# Designing a minibinder for a DUF4376 domain-containing protein

Our target is a DUF4376 domain-containing protein: MTVLVSKNGEVIGHIFGNEEMIKLNTPEGCVALDDPPYPNMFYQGGWVEMPAQPSPYHIFDYETKKWVDNRSLEDVKRHKWEQIKQIRDQYEFGGFEFENKLYDSDPNSQLRIATAALLGVSVEWTLKDNSVVNLSPDQLIDLKTALAVHINNIHERGRIARQKIETALTYEEIEAVNF

We start from this binder: SPTIEDNEVIIFQMIGGEWKLVEFKRDGDDDDDDEDEATVRRREAVAEEVEEEINEAFRRRRARR

Backbone model:
Amino acid sequence: MTVLVSKNGEVIGHIFGNEEMIKLNTPEGCVALDDPPYPNMFYQGGWVEMPAQPSPYHIFDYETKKWVDNRSLEDVKRHKWEQIKQIRDQYEFGGFEFENKLYDSDPNSQLRIATAALLGVSVEWTLKDNSVVNLSPDQLIDLKTALAVHINNIHERGRIARQKIETALTYEEIEAVNF
Amino acid sequence: SPTIEDNEVIIFQMIGGEWKLVEFKRDGDDDDDDEDEATVRRREAVAEEVEEEINEAFRRRRARR
Repeated sequence: MTVLVSKNGEVIGHIFGNEEMIKLNTPEGCVALDDPPYPNMFYQGGWVEMPAQPSPYHIFDYETKKWVDNRSLEDVKRHKWEQIKQIRDQYEFGGFEFENKLYDSDPNSQLRIATAALLGVSVEWTLKDNSVVNLSPDQLIDLKTALAVHINNIHERGRIARQKIETALTYEEIEAVNF
Repeated sequence: SPTIEDNEVIIFQMIGGEWKLVEFKRDGDDDDDDEDEATVRRREAVAEEVEEEINEAFRRRRARR
């Protein structure tokens, strides 16, 4: 079988006819050649095998003779940021230390801490492990401050990770970003 | 391919994962709508046979790993 091959060595069609009709109907800049012997070949003075496809996302670039990731860089960045946001939320809401004890930091607990710091009286407080401690008014103010520091540190880590994603130039750089 | 006449050429391109007919030309002839039914049917049968042959060969090469 006869193939039409572009200047870049890409098979762009099959053509059937006698030699004269094939010649008359071969597009400018193309050549008519016998079929390549194997899949994933390009023509450059002969049939040449492509390197192994690195992933299903890669397409072969016949100008550079390299496999290129066909995903939009912008879409990969957006997906990565969504993953990082989920991790940030896990850390923010996953508890925090105060006076060597672990406190809940889910949204409801954050609200309870903020309001408890205004009471001006001692309260009993349930820790993340379900044990109970007595907290003075001054300790409740300090607990609220510790929570605020925890939240600020977590969001700062998030901003740093986002900036690394935004400035990345390659898929590998994006995938290497961690929270 | 068998049955293609000396003044004919058939061109296929990859469309939607299969080789599809894109052109069936005859040298210097523009009045296709005046051809008899037998000639039209012959050309359609040739194109179908060649298309099936190309796609079968393509599937075989893809199935080898």

Every structure and binding effect here is a prediction; nothing has been measured.

## The binder's loops, first strand and helix end

Our first variant pairs two loop substitutions, I4→P and D27→K. In the starting design, our reference for now, I4 rests on target F16 and D27 on target M21. Predicted binding is about the same, so we keep the reference. Both contacts survive, and K27 adds a salt bridge to target E20, with no net benefit for the pair.

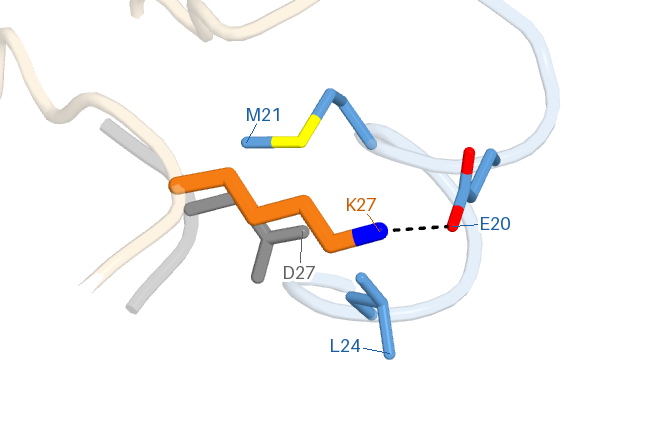
D27→K beside target E20, M21 and L24, with the old side chain gray, the new one orange and target residues blue. Only one of the repeated predictions is pictured each time, with dashes for its possible hydrogen bonds; the text counts only contacts that most of the models share.

Next come E8→I and R61→W. E8, on the first strand, grazes target F16, G17 and M21, while R61, on the helix, grazes target D35, P36 and P39. The variant is predicted to bind far worse. It cannot be placed reliably on the target, so we have no contacts to interpret.

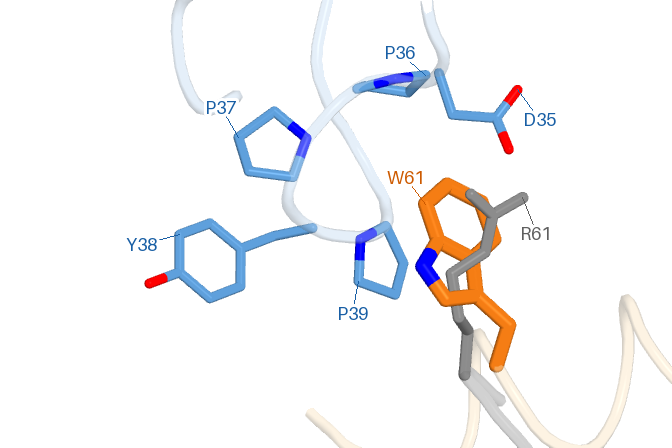
R61→W beside the target loop from D35 to P39.

Now take N7→L, at a loop residue that brushes target M21, with R61→V, again near target D35. This scores far below the reference, and its placement is uncertain. Hydrophobic side chains may suit these peripheral sites poorly, but we cannot separate the two.

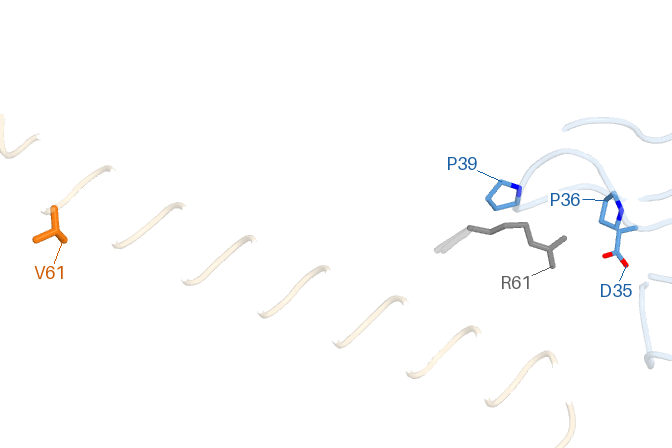
R61→V, laid onto the reference pose, with target D35, P36 and P39.

What about E8→R and R61→N, reversing the charge near target M21 and removing the one near target D35? The pair is predicted to weaken binding greatly, and no dependable complex emerges. Simply staying polar at both positions is apparently not enough.

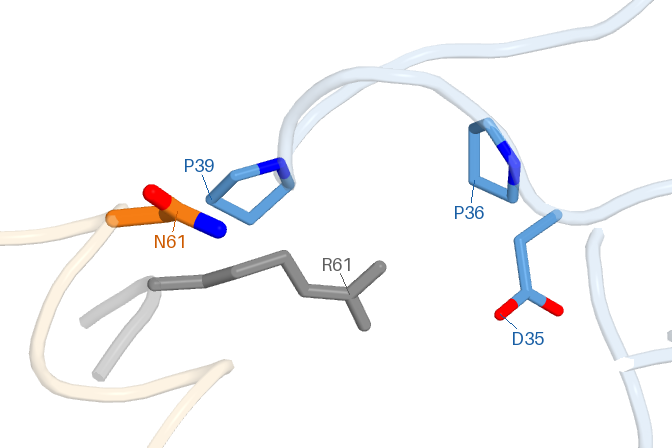
R61→N with target D35, P36 and P39.

Along the first strand we try V9→N and I11→M. Both original residues lie against target I15, and V9 also meets target M21 and N25. By the score, this variant is far inferior. Its position is unresolved, though polar asparagine would plausibly fit that largely hydrophobic patch less well than valine.

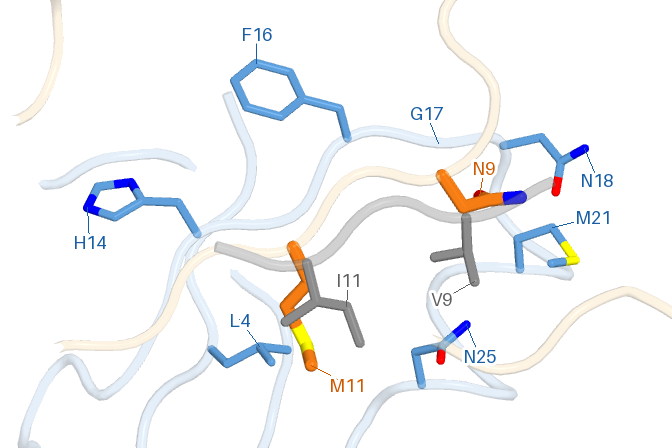
V9→N and I11→M among target residues including L4, F16, M21 and N25.

We return to the light contacts near target F16 and D35 with E8→W and R61→Q. These are predicted to impair binding severely, again leaving no trustworthy arrangement. Losing the glutamate could matter, but so far R61 has always changed with it.

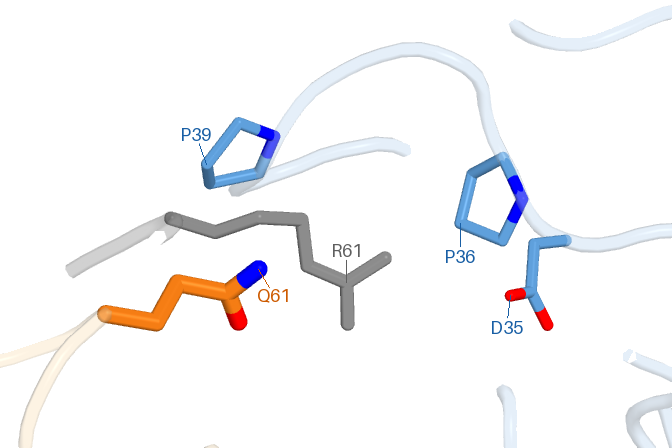
R61→Q with target D35, P36 and P39.

## Around target H14 and F16

Consider D6→I with W19→Y. D6, in a loop, has a backbone hydrogen bond to target N18, and W19, on the second strand, covers target G13 and H14. The variant scores below the reference. Both interactions persist, so the cause is unclear; perhaps tyrosine's smaller ring covers less of the surface left open by glycine.

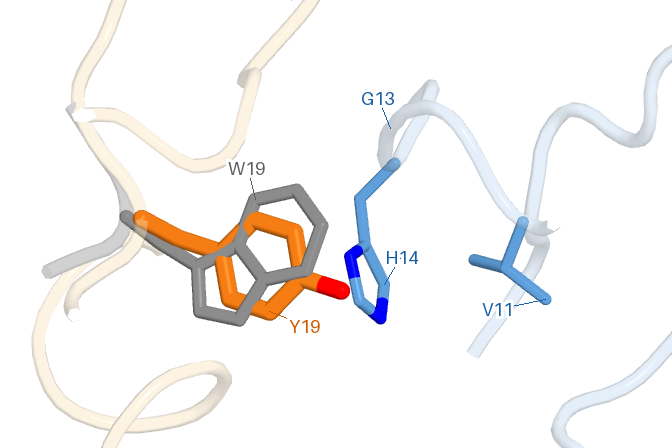
W19→Y beside target V11, G13 and H14.

Now we combine E8→M, at the fringe of target F16, with W19→N, over target G13 and H14. Predicted binding is far worse. M8 makes only glancing contacts, and N19 hydrogen-bonds to target H14. Elsewhere, binder M14 gains packing and a backbone hydrogen bond with target I12, and binder A57 meets target M1. These additions apparently cannot make up for losing the broad ring, the glutamate, or both.

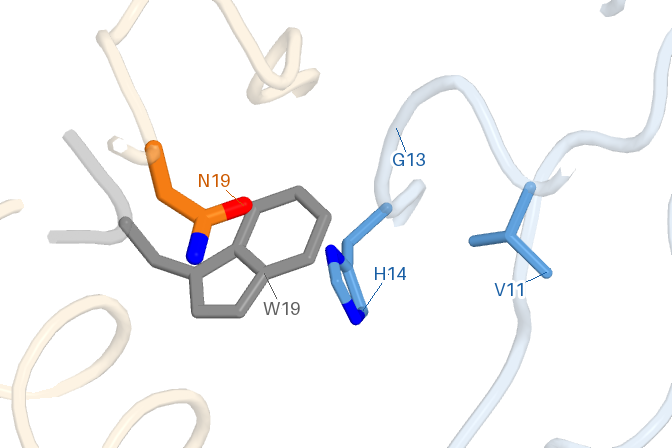
W19→N beside target V11, G13 and H14.

Our next substitutions are I4→L and I54→L. Both isoleucines touch target F16, and I54, on the helix, also touches target H14. The pair is predicted to improve binding and becomes our reference. The leucines retain those contacts, and L54 also reaches target M1. Leucine branches farther from the backbone, which may let it fit this patch better, although neither substitution is tested alone.

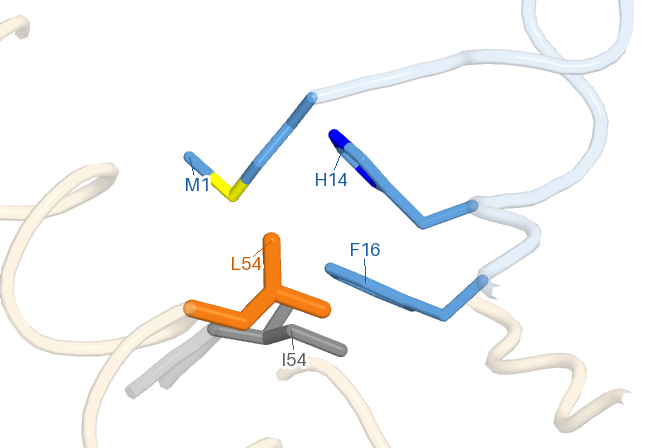
I54→L with target M1, H14 and F16.

## Along the paired strands

Carrying both leucines, we try I11→N and Q13→W. I11 sits against target I15, while Q13 only skims target I12. This variant scores far below the reference. N11 still meets target I15, W13 makes only faint contacts, and binder W19 gains target I12. Farther away, two of the reference's interactions disappear: binder R61's salt bridge to target D35 and binder R65's contact with target P39. Placing a polar amide against hydrophobic I15 is one likely cost.

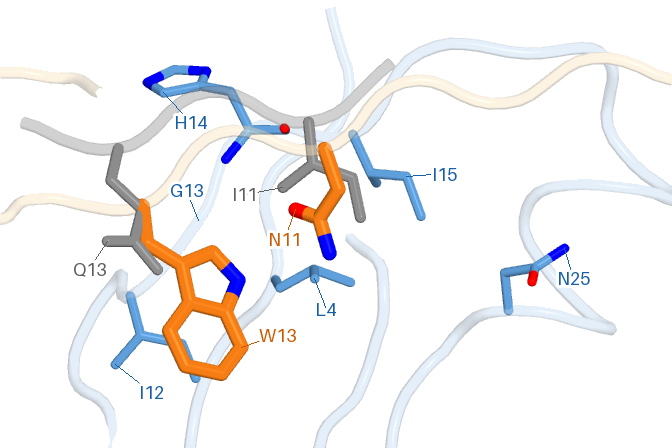
I11→N and Q13→W with target residues including L4, I12 and I15.

Next are N7→D, I10→M and Q13→R. N7 and Q13 lightly touch target M21 and I12, respectively. I10 lies against target F16, and their backbones share a hydrogen bond. Predicted binding hardly changes, and the reference stays. D7 and M10 preserve the old contacts, R13 hydrogen-bonds to the backbone of target I12, and binder R65 leaves target P39. Gains and losses may cancel.

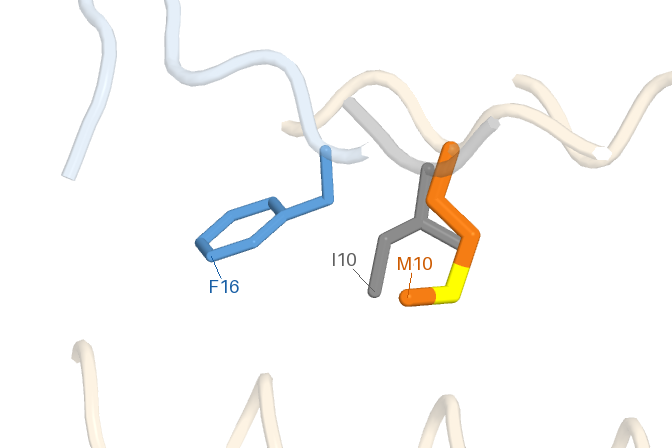
I10→M beside target F16.

Suppose we make D6→F, at the backbone bond to target N18, and I11→V, against target I15. Together they are predicted to weaken binding. Both contacts remain, so we can only infer a cause: valine may fill the space less fully, or the loop may prefer aspartate to a bulky ring.

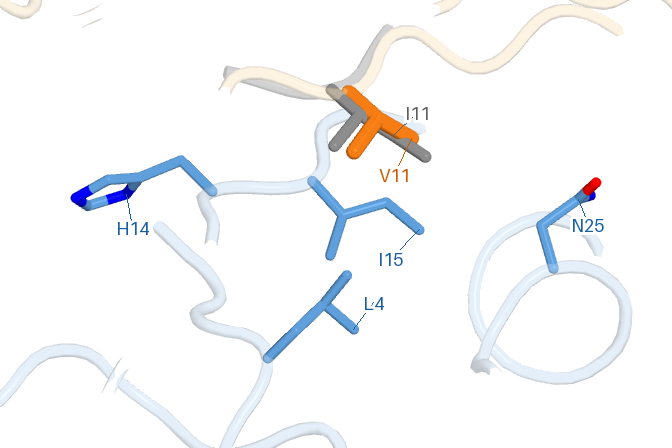
I11→V with target L4, H14, I15 and N25.

We revisit N7→D and I10→M, near target M21 and F16, this time with E44→A, at a helix position with no lasting target contact. The variant is predicted to bind better, and all three substitutions enter the reference. Contacts at these positions are unchanged and do not explain the gain. Since the first two make no net difference alongside Q13→R, alanine may help by favoring the helix, or R13 may have masked a benefit.

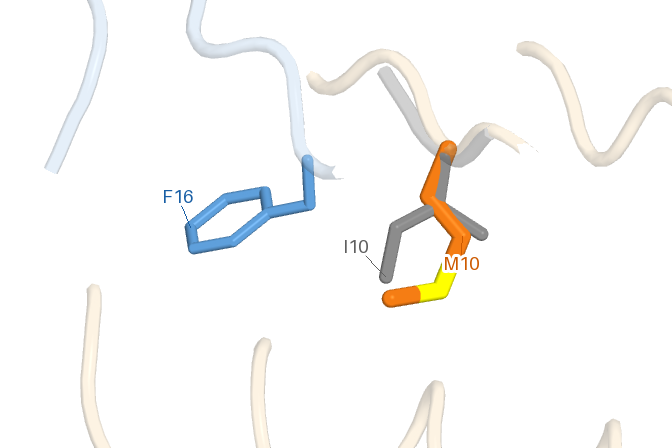
I10→M and target F16, in the variant carrying E44→A.

## The rim of the interface

Now for E23→L and R64→A. E23, on the second strand, has no persistent partner on the target, and R64 just brushes target Y38. The variant scores about level with the reference, which we retain. Neither new residue engages the target steadily, though binder I11 gains contact with target L4. These outlying side chains probably contribute little.

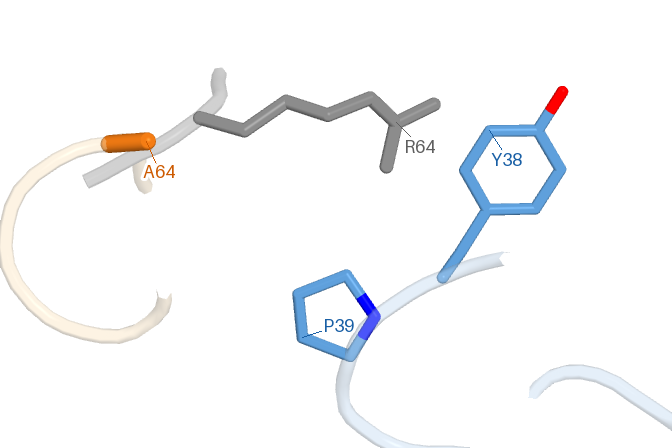
R64→A with target Y38 and P39.

Then we combine Q13→R, V50→T and R61→A. Q13 skims target I12, V50 rests on target F16, and R61 forms a salt bridge with target D35 while lying against target P39. Predicted binding is essentially unchanged, so the reference stands. R13 still skims, and T50, similar in shape to valine, keeps its contact. A61 loses both interactions, while binder W19 gains target I12. The salt bridge seems dispensable here, unless the other changes compensate.

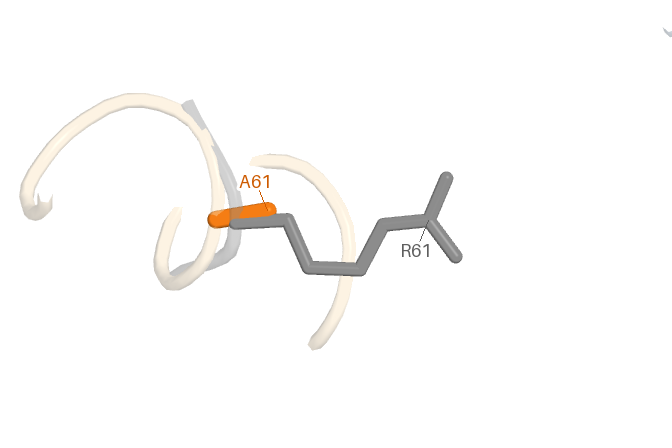
R61→A, with the reference binder laid onto the variant's pose and no target residue near enough to draw.

Take D6→Q, E8→W and R64→Y. D6 supplies the backbone bond to target N18, E8 grazes target F16, G17 and M21, and R64 brushes target Y38. The combination is predicted to impair binding greatly. Q6 loses the bond, W8 touches only lightly despite its size, Y64 finds no steady partner, and binder L4 comes off target F16. This suggests that the loop leading into the first strand has been disturbed.

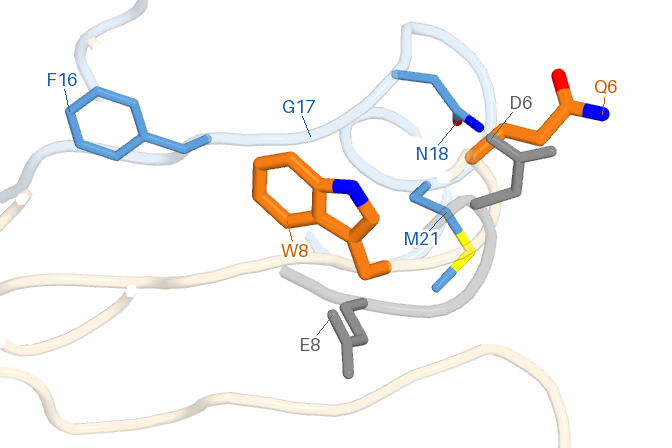
E8→W and D6→Q with target F16, G17, N18 and M21.

## The interface as a whole

Our best design carries I4→L, N7→D, I10→M, E44→A and I54→L. It is predicted to bind far better than the start, with a confidently modelled interface.

Here is its sequence: SPTLEDDEVMIFQMIGGEWKLVEFKRDGDDDDDDEDEATVRRRAAVAEEVEEELNEAFRRRRARR

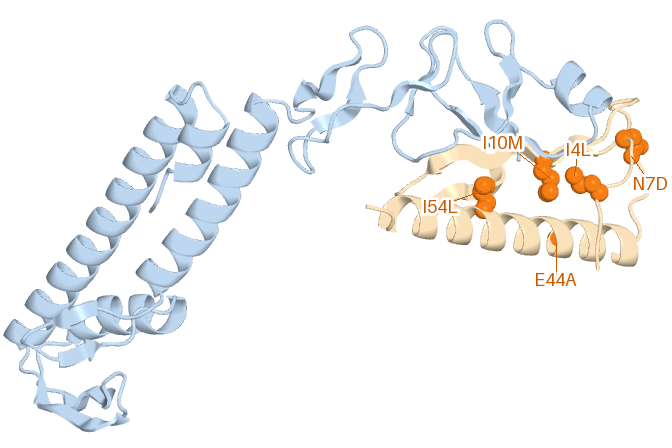
The final complex, with the target pale blue, the binder pale orange and side chains that differ from the start as orange spheres.

So what does this target want? The predictions favor a binder strand paired with the target's own, with backbone hydrogen bonds from binder M10 to target F16 and from binder F12 to target H14. They favor hydrophobic side chains around target F16, supplied by binder L4, M10, F12, V50 and L54, although threonine appears tolerable at 50. Branched hydrophobic residues at binder positions 9 and 11 suit target I15, and a broad tryptophan ring at 19 suits target G13 and H14. At the edges, binder K25 hydrogen-bonds to target N25, while binder D27 and R61 look replaceable in some combinations.

The predictions disfavor polar residues at binder positions 9 and 11, and smaller ones at 19. They also favor keeping binder D6 and E8: every variant replacing either scores below its reference, even though E8 scarcely touches the target. Because the substitutions always come in groups, each of these preferences remains an inference.